Refining a nanobody against a phage tail assembly protein

Our target is a phage tail assembly protein: MAEIERVKIIPLTVPLEDVTQKTRYEQLELKAPTLSQAEQFYEKQAASTSLAAMRLLIALVSGTRESVLQPMDFIDFRKCEEYLLGFLTWKP

Our starting nanobody, numbered sequentially along its chain: QLQLVESGGGLVQAGGSMRLSCAASRNIFLDVMGWHRQAPGKQRELVAKIAPYASNEADSVKGRFTISRDNTKNTVYLQMNSLKVEDTAVYYCAAEKFLSYPDYWGQGTQVTVSS

In silico complex, binder last:
């Protein structure tokens, strides 16, 4: 991986809905994490679970709420995870 | 494959201190490492967890136990201070890859706290 896209569009197999905001997501737009967002990921990973930490990071970088991601298709989740882990494990 | 070997357990009087070590067979900086314990007749419980840039100790041991890591030695430590009889258990070192699932376990080391 010589270069990671700074923005990645992940089409969703199962659309997500924010019933409160009356918003439907057929895709998620993920952005490269900021330092603050990565710090939140690692703090959550230590305090809770790696799965919960990744769900938080997806919410942060996509601008969605964590509760909206709860019913996310697990393969869609793993696609988001793969992209974001590229930054968290990146080495020069 | 990752192999984990615990050491440092033994008998200690209440109020005492002990440090457990967990030597890993490879670099573990990017791994999430943890210490778990199991007292007789009880379920195994998480005691402390360390991620690349953060750590956390369970509420029942917070302020008394500290998890740390020395990446130059591929070793995770559990410093246990102000030990209580209820800390008596077999302590296991564990590592997880993803999905909050420990995939690798050490053999365990007995810690016995006498009053």
């Amino acid at each position: 991986m010589a270069e990671i896209e700074r923005v990645k569009i992940i089409p969703l197999t199962v659309p997500l809905e924010d019933v409160t905001q009356k918003t439907r997501y057929e895709q998620l737009e993920l952005k490269a994490p900021t330092l603050s967002q990565a710090e939140q990921f690692y703090e959550k990973q230590a305090a809770s679970t790696s799965l919960a930490a990744m769900r938080l990071l997806i919410a942060l970088v996509s601008g969605t709420r964590e509760s909206v991601l709860q019913p996310m298709d697990f393969i869609d989740f793993r696609k988001c995870e793969e992209y974001l882990l590229g930054f968290l494990t990146w080495k020069p | 494959q990752l192999q984990l070997v615990e050491s440092g357990g033994g008998l200690v009087q209440a109020g005492g201190s002990m440090r457990l070590s967990c030597a890993a067979s490879r670099n573990i900086f990017l791994d999430v490492m943890g210490w778990h314990r199991q007292a007789p007749g009880k379920q195994r419980e998480l005691v402390a967890k360390i991620a690349p840039y953060a750590s956390n100790e369970a509420d029942s041991v917070k302020g008394r136990f500290t998890i740390s890591r020395d990446n130059t030695k591929n070793t995770v430590y559990l410093q246990m201070n102000s030990l209580k009889v209820e800390d008596t258990a077999v302590y296991y070192c564990a590592a997880e890859k993803f999905l909050s699932y420990p995939d690798y376990w050490g053999q365990g080391t007995q810690v016995t706290v006498s009053s």

Every structure and binding effect we discuss is a computed prediction; none is measured.

1. We begin with p.Val32Tyr in CDR1, where the binder's valine rests against the target's Gln45. When you put this swap in, predicted affinity falls. The variant cannot be placed reliably, perhaps because the ring needs more room than valine leaves. The starting design remains our template, the best so far, on which each step builds.

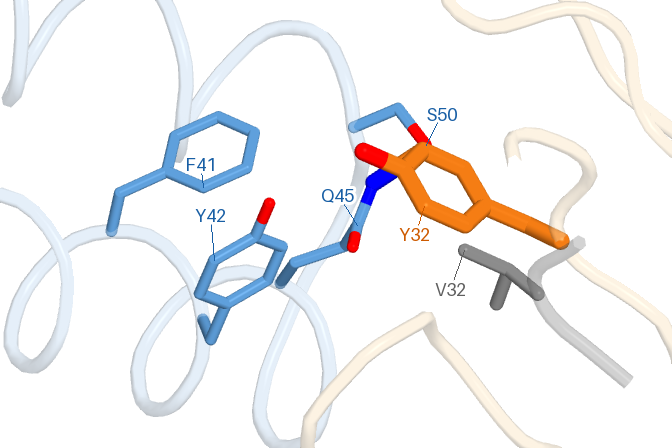
Here is p.Val32Tyr, old side chain gray and new one orange, with target residues Phe41, Tyr42, Gln45 and Ser50 in blue. Dashes in these pictures mark polar contacts in a single prediction; the text goes by what most predictions agree on, which may be fewer bonds.

2. In CDR2, Ala54 nestles against the target's helical Tyr42 and Glu43. It is through p.Ala54Leu that we modify the binder, and its computed affinity falls. No dependable binding arrangement emerges, so crowding by leucine is only a guess. We keep alanine.

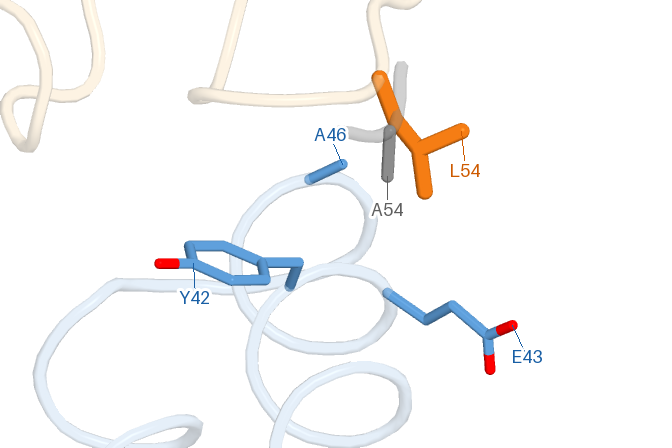
We see p.Ala54Leu beside the target's Tyr42, Glu43 and Ala46.

3. Next door, the binder's Tyr53 also leans on the target's Tyr42. As for p.Tyr53Ile, it is predicted to bind more loosely than the template. Its placement is uncertain, but an aromatic ring may suit the target's tyrosine better than a branched chain does. Tyr53 stays.

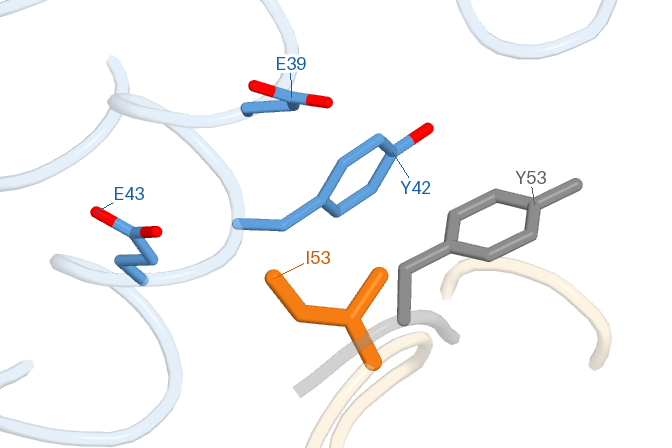
This is p.Tyr53Ile with the target's Glu39, Tyr42 and Glu43.

4. Now take p.Ser55Ala + p.Phe98Leu + p.Pro102Glu. Ser55 in CDR2 grazes the target's Ala46; in CDR3, Phe98 grazes the target's Glu81 and Pro102 has no lasting partner. When you put these in together, predicted affinity rises, giving us a new template. Ala55 still grazes Ala46, Glu102 stays free, and Leu98 brushes the target's Gln45, Ser50, Glu81 and Leu85. The binder's Leu99 gains packing against Leu85, while its Ser100 loses packing against the target's Thr49 and a hydrogen bond to Ser50's backbone. CDR3 may be settling differently, but no single swap can take the credit.

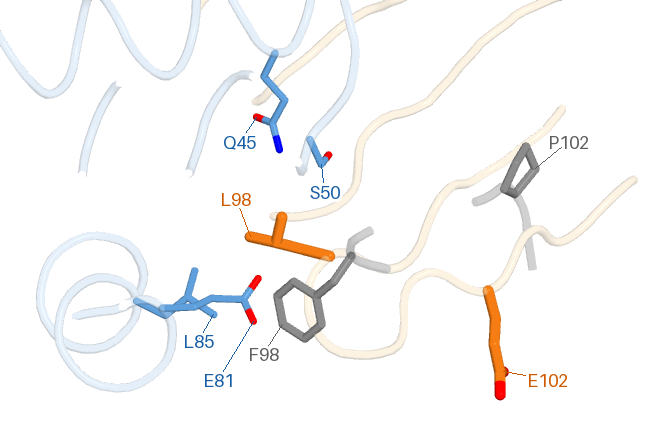
The swaps p.Phe98Leu + p.Pro102Glu appear with the target's Gln45, Ser50, Glu81 and Leu85.

5. Leu99 in CDR3 lies against the target's Leu85 and hydrogen-bonds through its own backbone to the target's Arg78. We modify it through p.Leu99Lys, and modelled affinity rises, so lysine joins the template. The same contacts persist, leaving the gain unexplained, though a positive charge may suit the target's nearby Glu81 and Glu82.

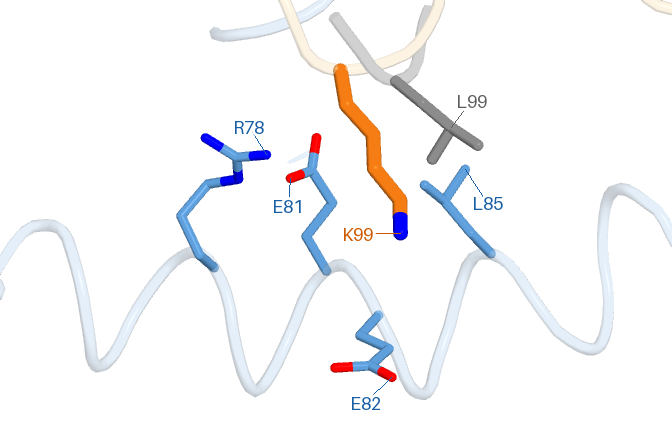
Here is p.Leu99Lys among the target's Arg78, Glu81, Glu82 and Leu85.

6. Also in CDR3, Glu96 hydrogen-bonds to the target's Ser50. As for the charge reversal p.Glu96Arg, it is predicted to bind far more loosely. Arginine finds no steady partner, although the binder's Leu98 gains packing against the target's Leu85. Serine's hydroxyl probably wants an acceptor here, which arginine's side chain cannot supply. We keep glutamate.

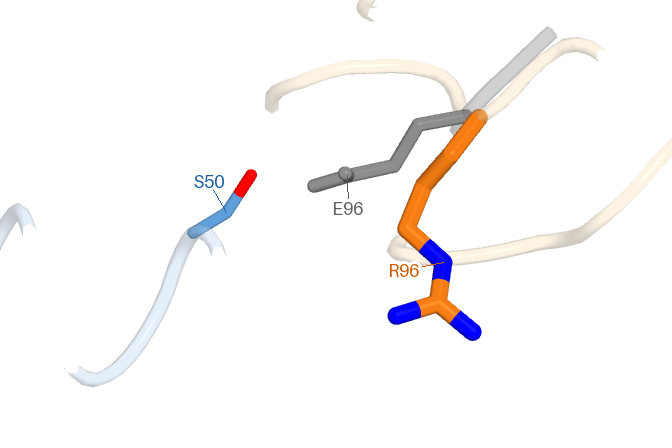
We see p.Glu96Arg with the target's Ser50.

7. This step combines p.Pro52Val + p.Glu96Asp + p.Tyr101His. Pro52 in CDR2 touches the target's Tyr42, and Glu96 bonds to Ser50. Tyr101 in CDR3 lies against the target's Ser50 and Leu51 and hydrogen-bonds to its Glu81. When you make these swaps, predicted affinity drops sharply, and the template stands. No trustworthy complex emerges. The shorter aspartate and histidine might miss their partners, but we cannot separate the effects.

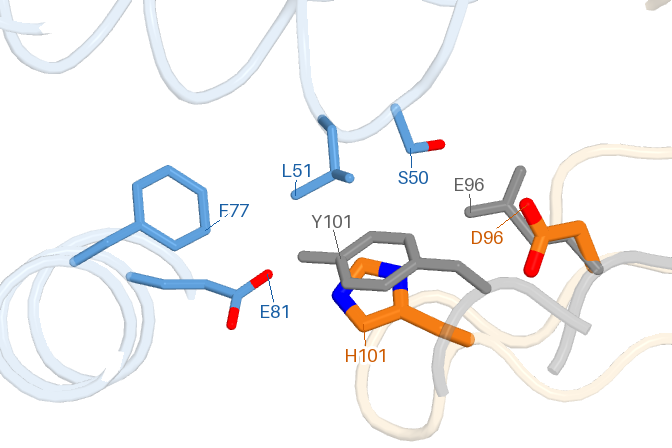
Laid onto the earlier design's pose, p.Tyr101His + p.Glu96Asp appear with the target's Ser50, Leu51, Phe77 and Glu81.

8. Asn56 in CDR2 sits against the target's Ala46 and Ala47. It is through p.Asn56Leu that the binder changes, and its computed affinity falls steeply. We cannot say where leucine lands. Although the alanines offer nonpolar surface, asparagine's shape or polarity may matter more, and we retain it.

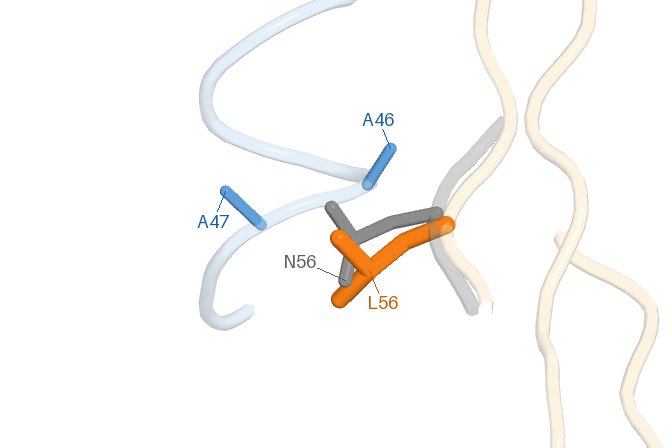
This is p.Asn56Leu beside the target's Ala46 and Ala47.

9. We return to the binder's Ala54, against the target's Tyr42 and Glu43. With p.Ala54Asp, the nanobody is expected to bind far more loosely, so alanine stays. The new contacts are uncertain, but aspartate adds bulk and a negative charge that Glu43 could repel.

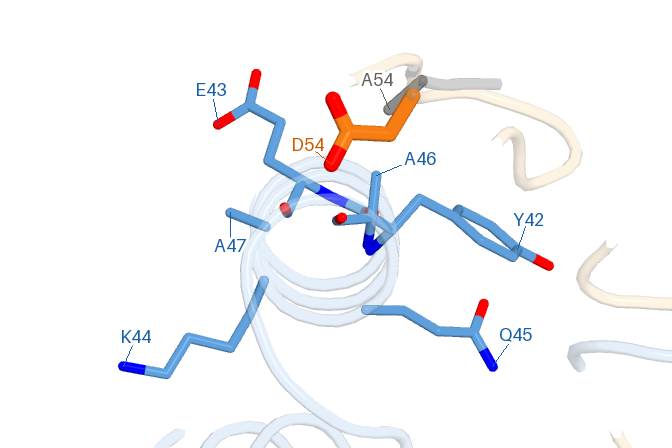
Laid onto the earlier design's pose, p.Ala54Asp appears with target residues Tyr42 through Ala47.

10. Now p.Ala54Leu comes up on the current template, where alanine still touches the target's Tyr42 and Glu43. When you put it in, predicted affinity plunges, and we leave it behind. Again the complex is ill defined. Since greasy and charged replacements both lose, size is the likeliest shared problem.

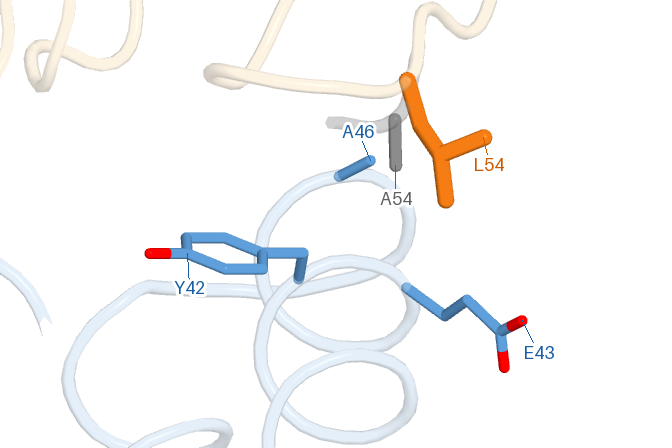
Here is p.Ala54Leu on this template, with the target's Tyr42, Glu43 and Ala46.

11. Pro52 in CDR2 rests on the target's Tyr42. We modify the binder through p.Pro52Arg, and its modelled affinity rises, making this the template. Arginine keeps the Tyr42 contact and adds a hydrogen bond to the backbone of the target's Leu88, while the binder's Ala51 loses its packing against the target's Ala46. A long side chain ending in a donor plausibly helps by spanning both stretches of helix.

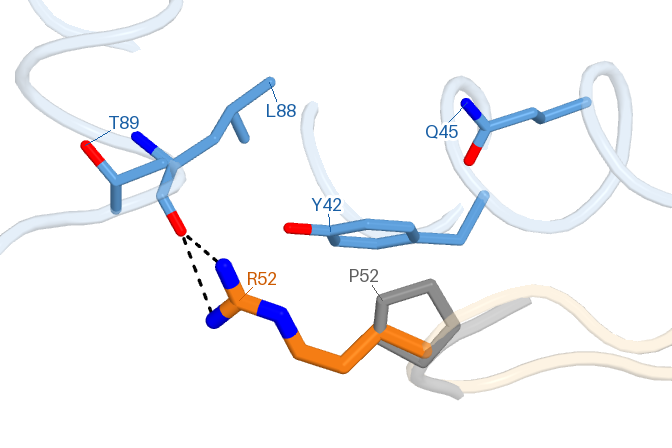
We see p.Pro52Arg with the target's Tyr42, Gln45, Leu88 and Thr89.

12. Consider p.Lys49Val + p.Arg52Met + p.Lys99Ala. Lys49 in CDR2 touches the target's Ala46 and hydrogen-bonds to its Ser48 backbone, and Arg52 has the contacts just described. Lys99 holds the target's Arg78 and Leu85, and by now also forms a salt bridge with its Glu82. This combination is predicted to bind far more loosely, and we discard it. No reliable placement emerges. Losing those positive, hydrogen-bonding tips probably hurts, though each swap's share is unknown.

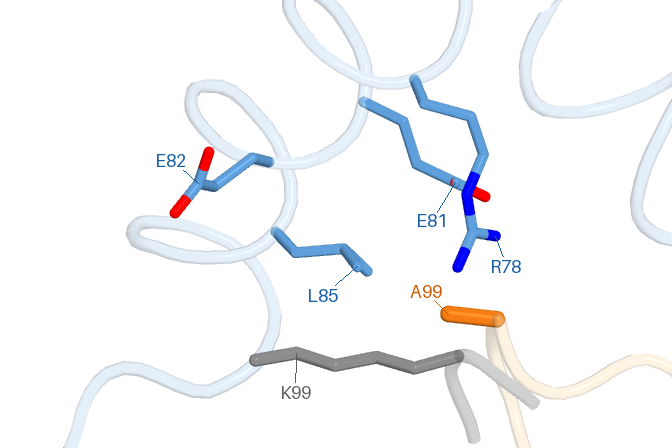
The p.Lys99Ala swap appears with the target's Arg78, Glu81, Glu82 and Leu85.

13. Next is p.Val32Ser + p.Asn56Val + p.Tyr101Glu, spanning all three CDRs. Val32 meets the target's Gln45, Asn56 its Ala46 and Ala47, and Tyr101 its Ser50, Leu51 and Glu81. When you put these in, computed affinity falls sharply, so the template is unchanged. The binding geometry is unresolved. The new glutamate might repel Glu81, but any of the swaps could contribute.

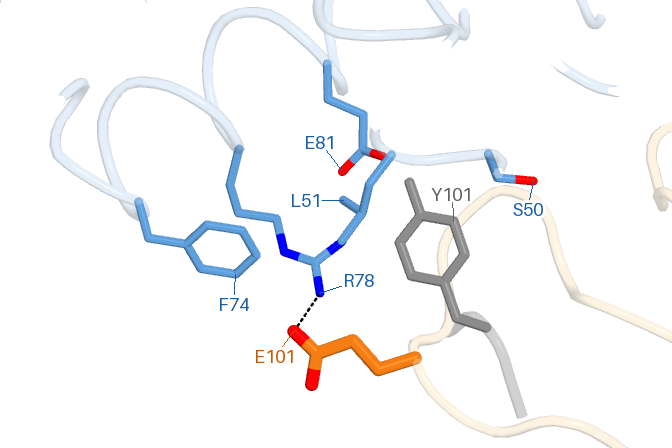
The p.Tyr101Glu swap appears with the target's Ser50, Leu51, Phe74, Arg78 and Glu81.

14. The binder's Tyr101, remember, lies on the target's Ser50 and Leu51 and bonds to its Glu81. Through p.Tyr101Phe we remove only the hydroxyl, and predicted affinity drops steeply. Phenylalanine still meets Leu51 but loses the Glu81 bond and the Ser50 packing. That suggests the hydroxyl both grips the target and positions the ring. Tyrosine stays.

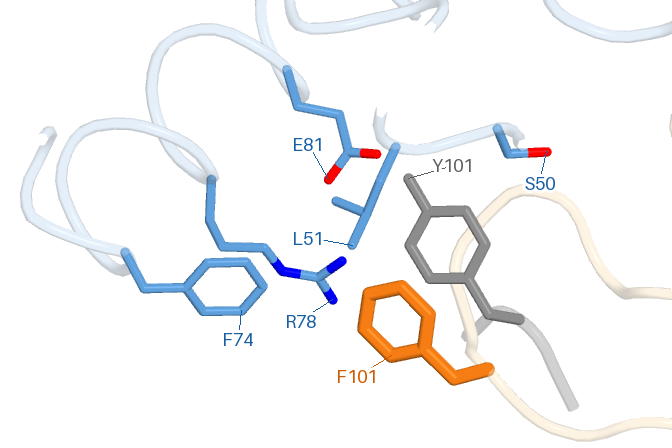
This is p.Tyr101Phe among the target's Ser50, Leu51, Phe74, Arg78 and Glu81.

15. Phe29 in CDR1 makes no sustained contact with the target. As for p.Phe29Ile, it is predicted to bind more tightly, and it becomes the template. Isoleucine has no steady partner either, so contacts do not explain this; an effect on loop shape is possible.

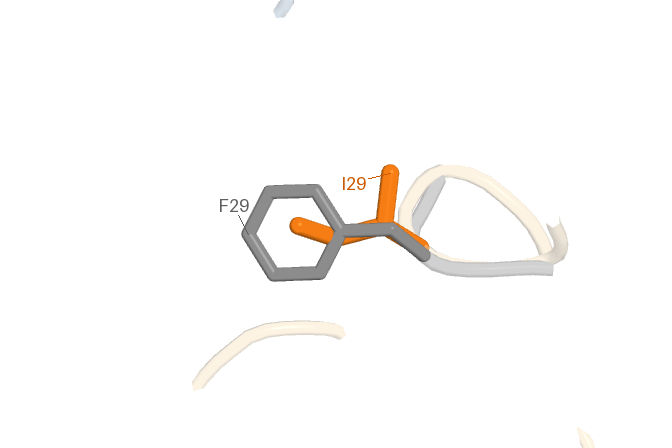
Here is p.Phe29Ile, with no target residue close enough to draw.

16. Back in CDR3, Lys99 has its backbone bond to the target's Arg78, its salt bridge with Glu82 and its packing against Leu85. When you put in p.Lys99Phe, modelled affinity falls. Phenylalanine retains only Leu85, and the binder's Tyr101 loses its packing against the target's Ser50. A ring apparently cannot make up for the polar interactions, so we keep lysine.

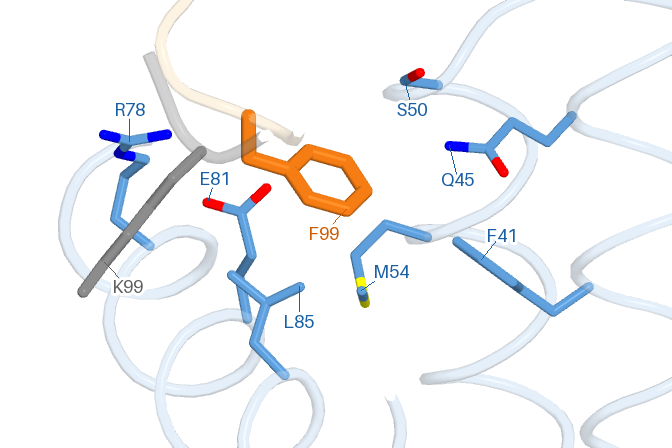
We see p.Lys99Phe with target residues including Ser50, Arg78, Glu81 and Leu85.

17. We revisit the binder's Tyr101, with its target partners Ser50, Leu51 and Glu81. It is through p.Tyr101Met that we alter it, and computed affinity plunges. Methionine merely skims Leu51, and the binder's Lys49 loses its packing against the target's Ala46. A flexible chain seems to replace neither ring nor hydroxyl. The template stands.

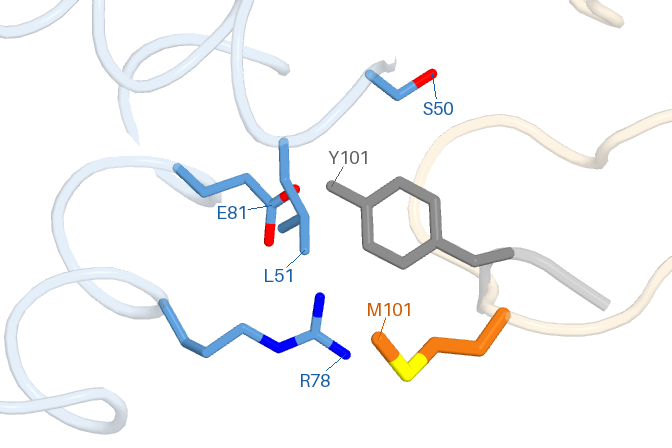
This is p.Tyr101Met beside the target's Ser50, Leu51, Arg78 and Glu81.

18. Then we have p.Lys99Tyr, replacing the lysine that engages the target's Arg78, Glu82 and Leu85. This variant is expected to bind more loosely than the template. Like phenylalanine, tyrosine keeps only Leu85, and the binder's Tyr101 again loses its packing against the target's Ser50. A neutral hydroxyl appears to be no substitute for the charge, and lysine stays.

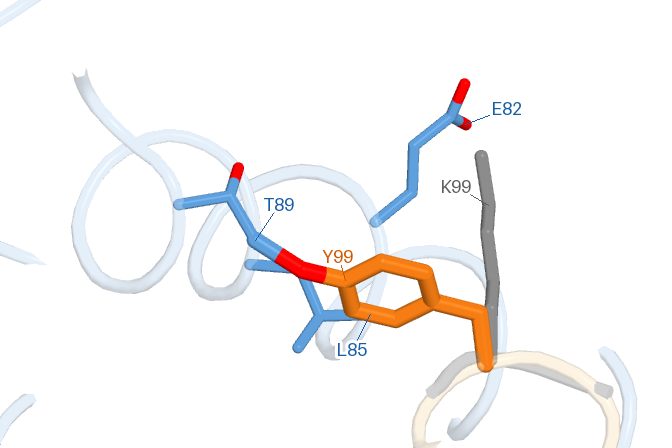
Here is p.Lys99Tyr with the target's Glu82, Leu85 and Thr89.

Our best design, then, is the template from step 15: QLQLVESGGGLVQAGGSMRLSCAASRNIILDVMGWHRQAPGKQRELVAKIARYAANEADSVKGRFTISRDNTKNTVYLQMNSLKVEDTAVYYCAAEKLKSYEDYWGQGTQVTVSS

It carries p.Phe29Ile + p.Pro52Arg + p.Ser55Ala + p.Phe98Leu + p.Leu99Lys + p.Pro102Glu. It is predicted to bind far better than the starting nanobody, and its interface is modelled with confidence.

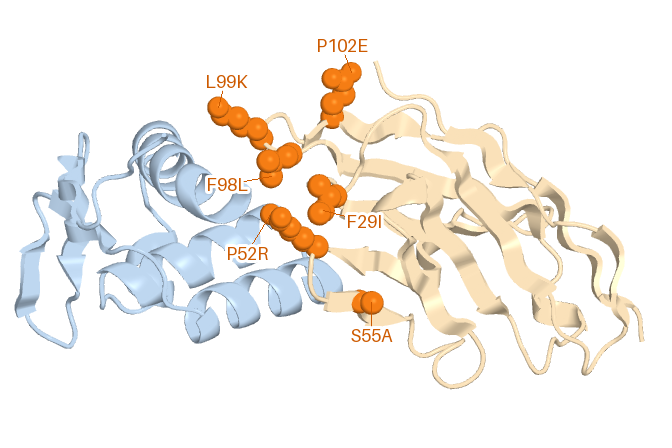
The whole final complex shows the target in pale blue and the binder in pale orange, with side chains that differ from the start as orange spheres.

So what does this target want? In CDR3, the predictions favor polar groups matched to specific partners. They favor tyrosine at 101, hydroxyl included, for the target's Ser50, Leu51 and Glu81, and glutamate at 96 for its Ser50. At 99 they favor lysine, which pairs with the target's Glu82 and, alongside the binder's Leu98, covers the target's Leu85.

In CDR2, they favor arginine at 52, reaching from the target's Tyr42 to its Leu88 backbone, with aromatic Tyr53, small Ala54 and polar Asn56 alongside. Lys49 also bonds to the target's backbone, though it is never tested alone. In CDR1, they favor compact Val32 against the target's Gln45 and, for unclear reasons, isoleucine at 29.

The predictions argue against adding bulk at binder positions 32 or 54, putting leucine at 56, reversing the charge at 96, trading Lys99 for an aromatic ring, or giving up the hydroxyl of Tyr101.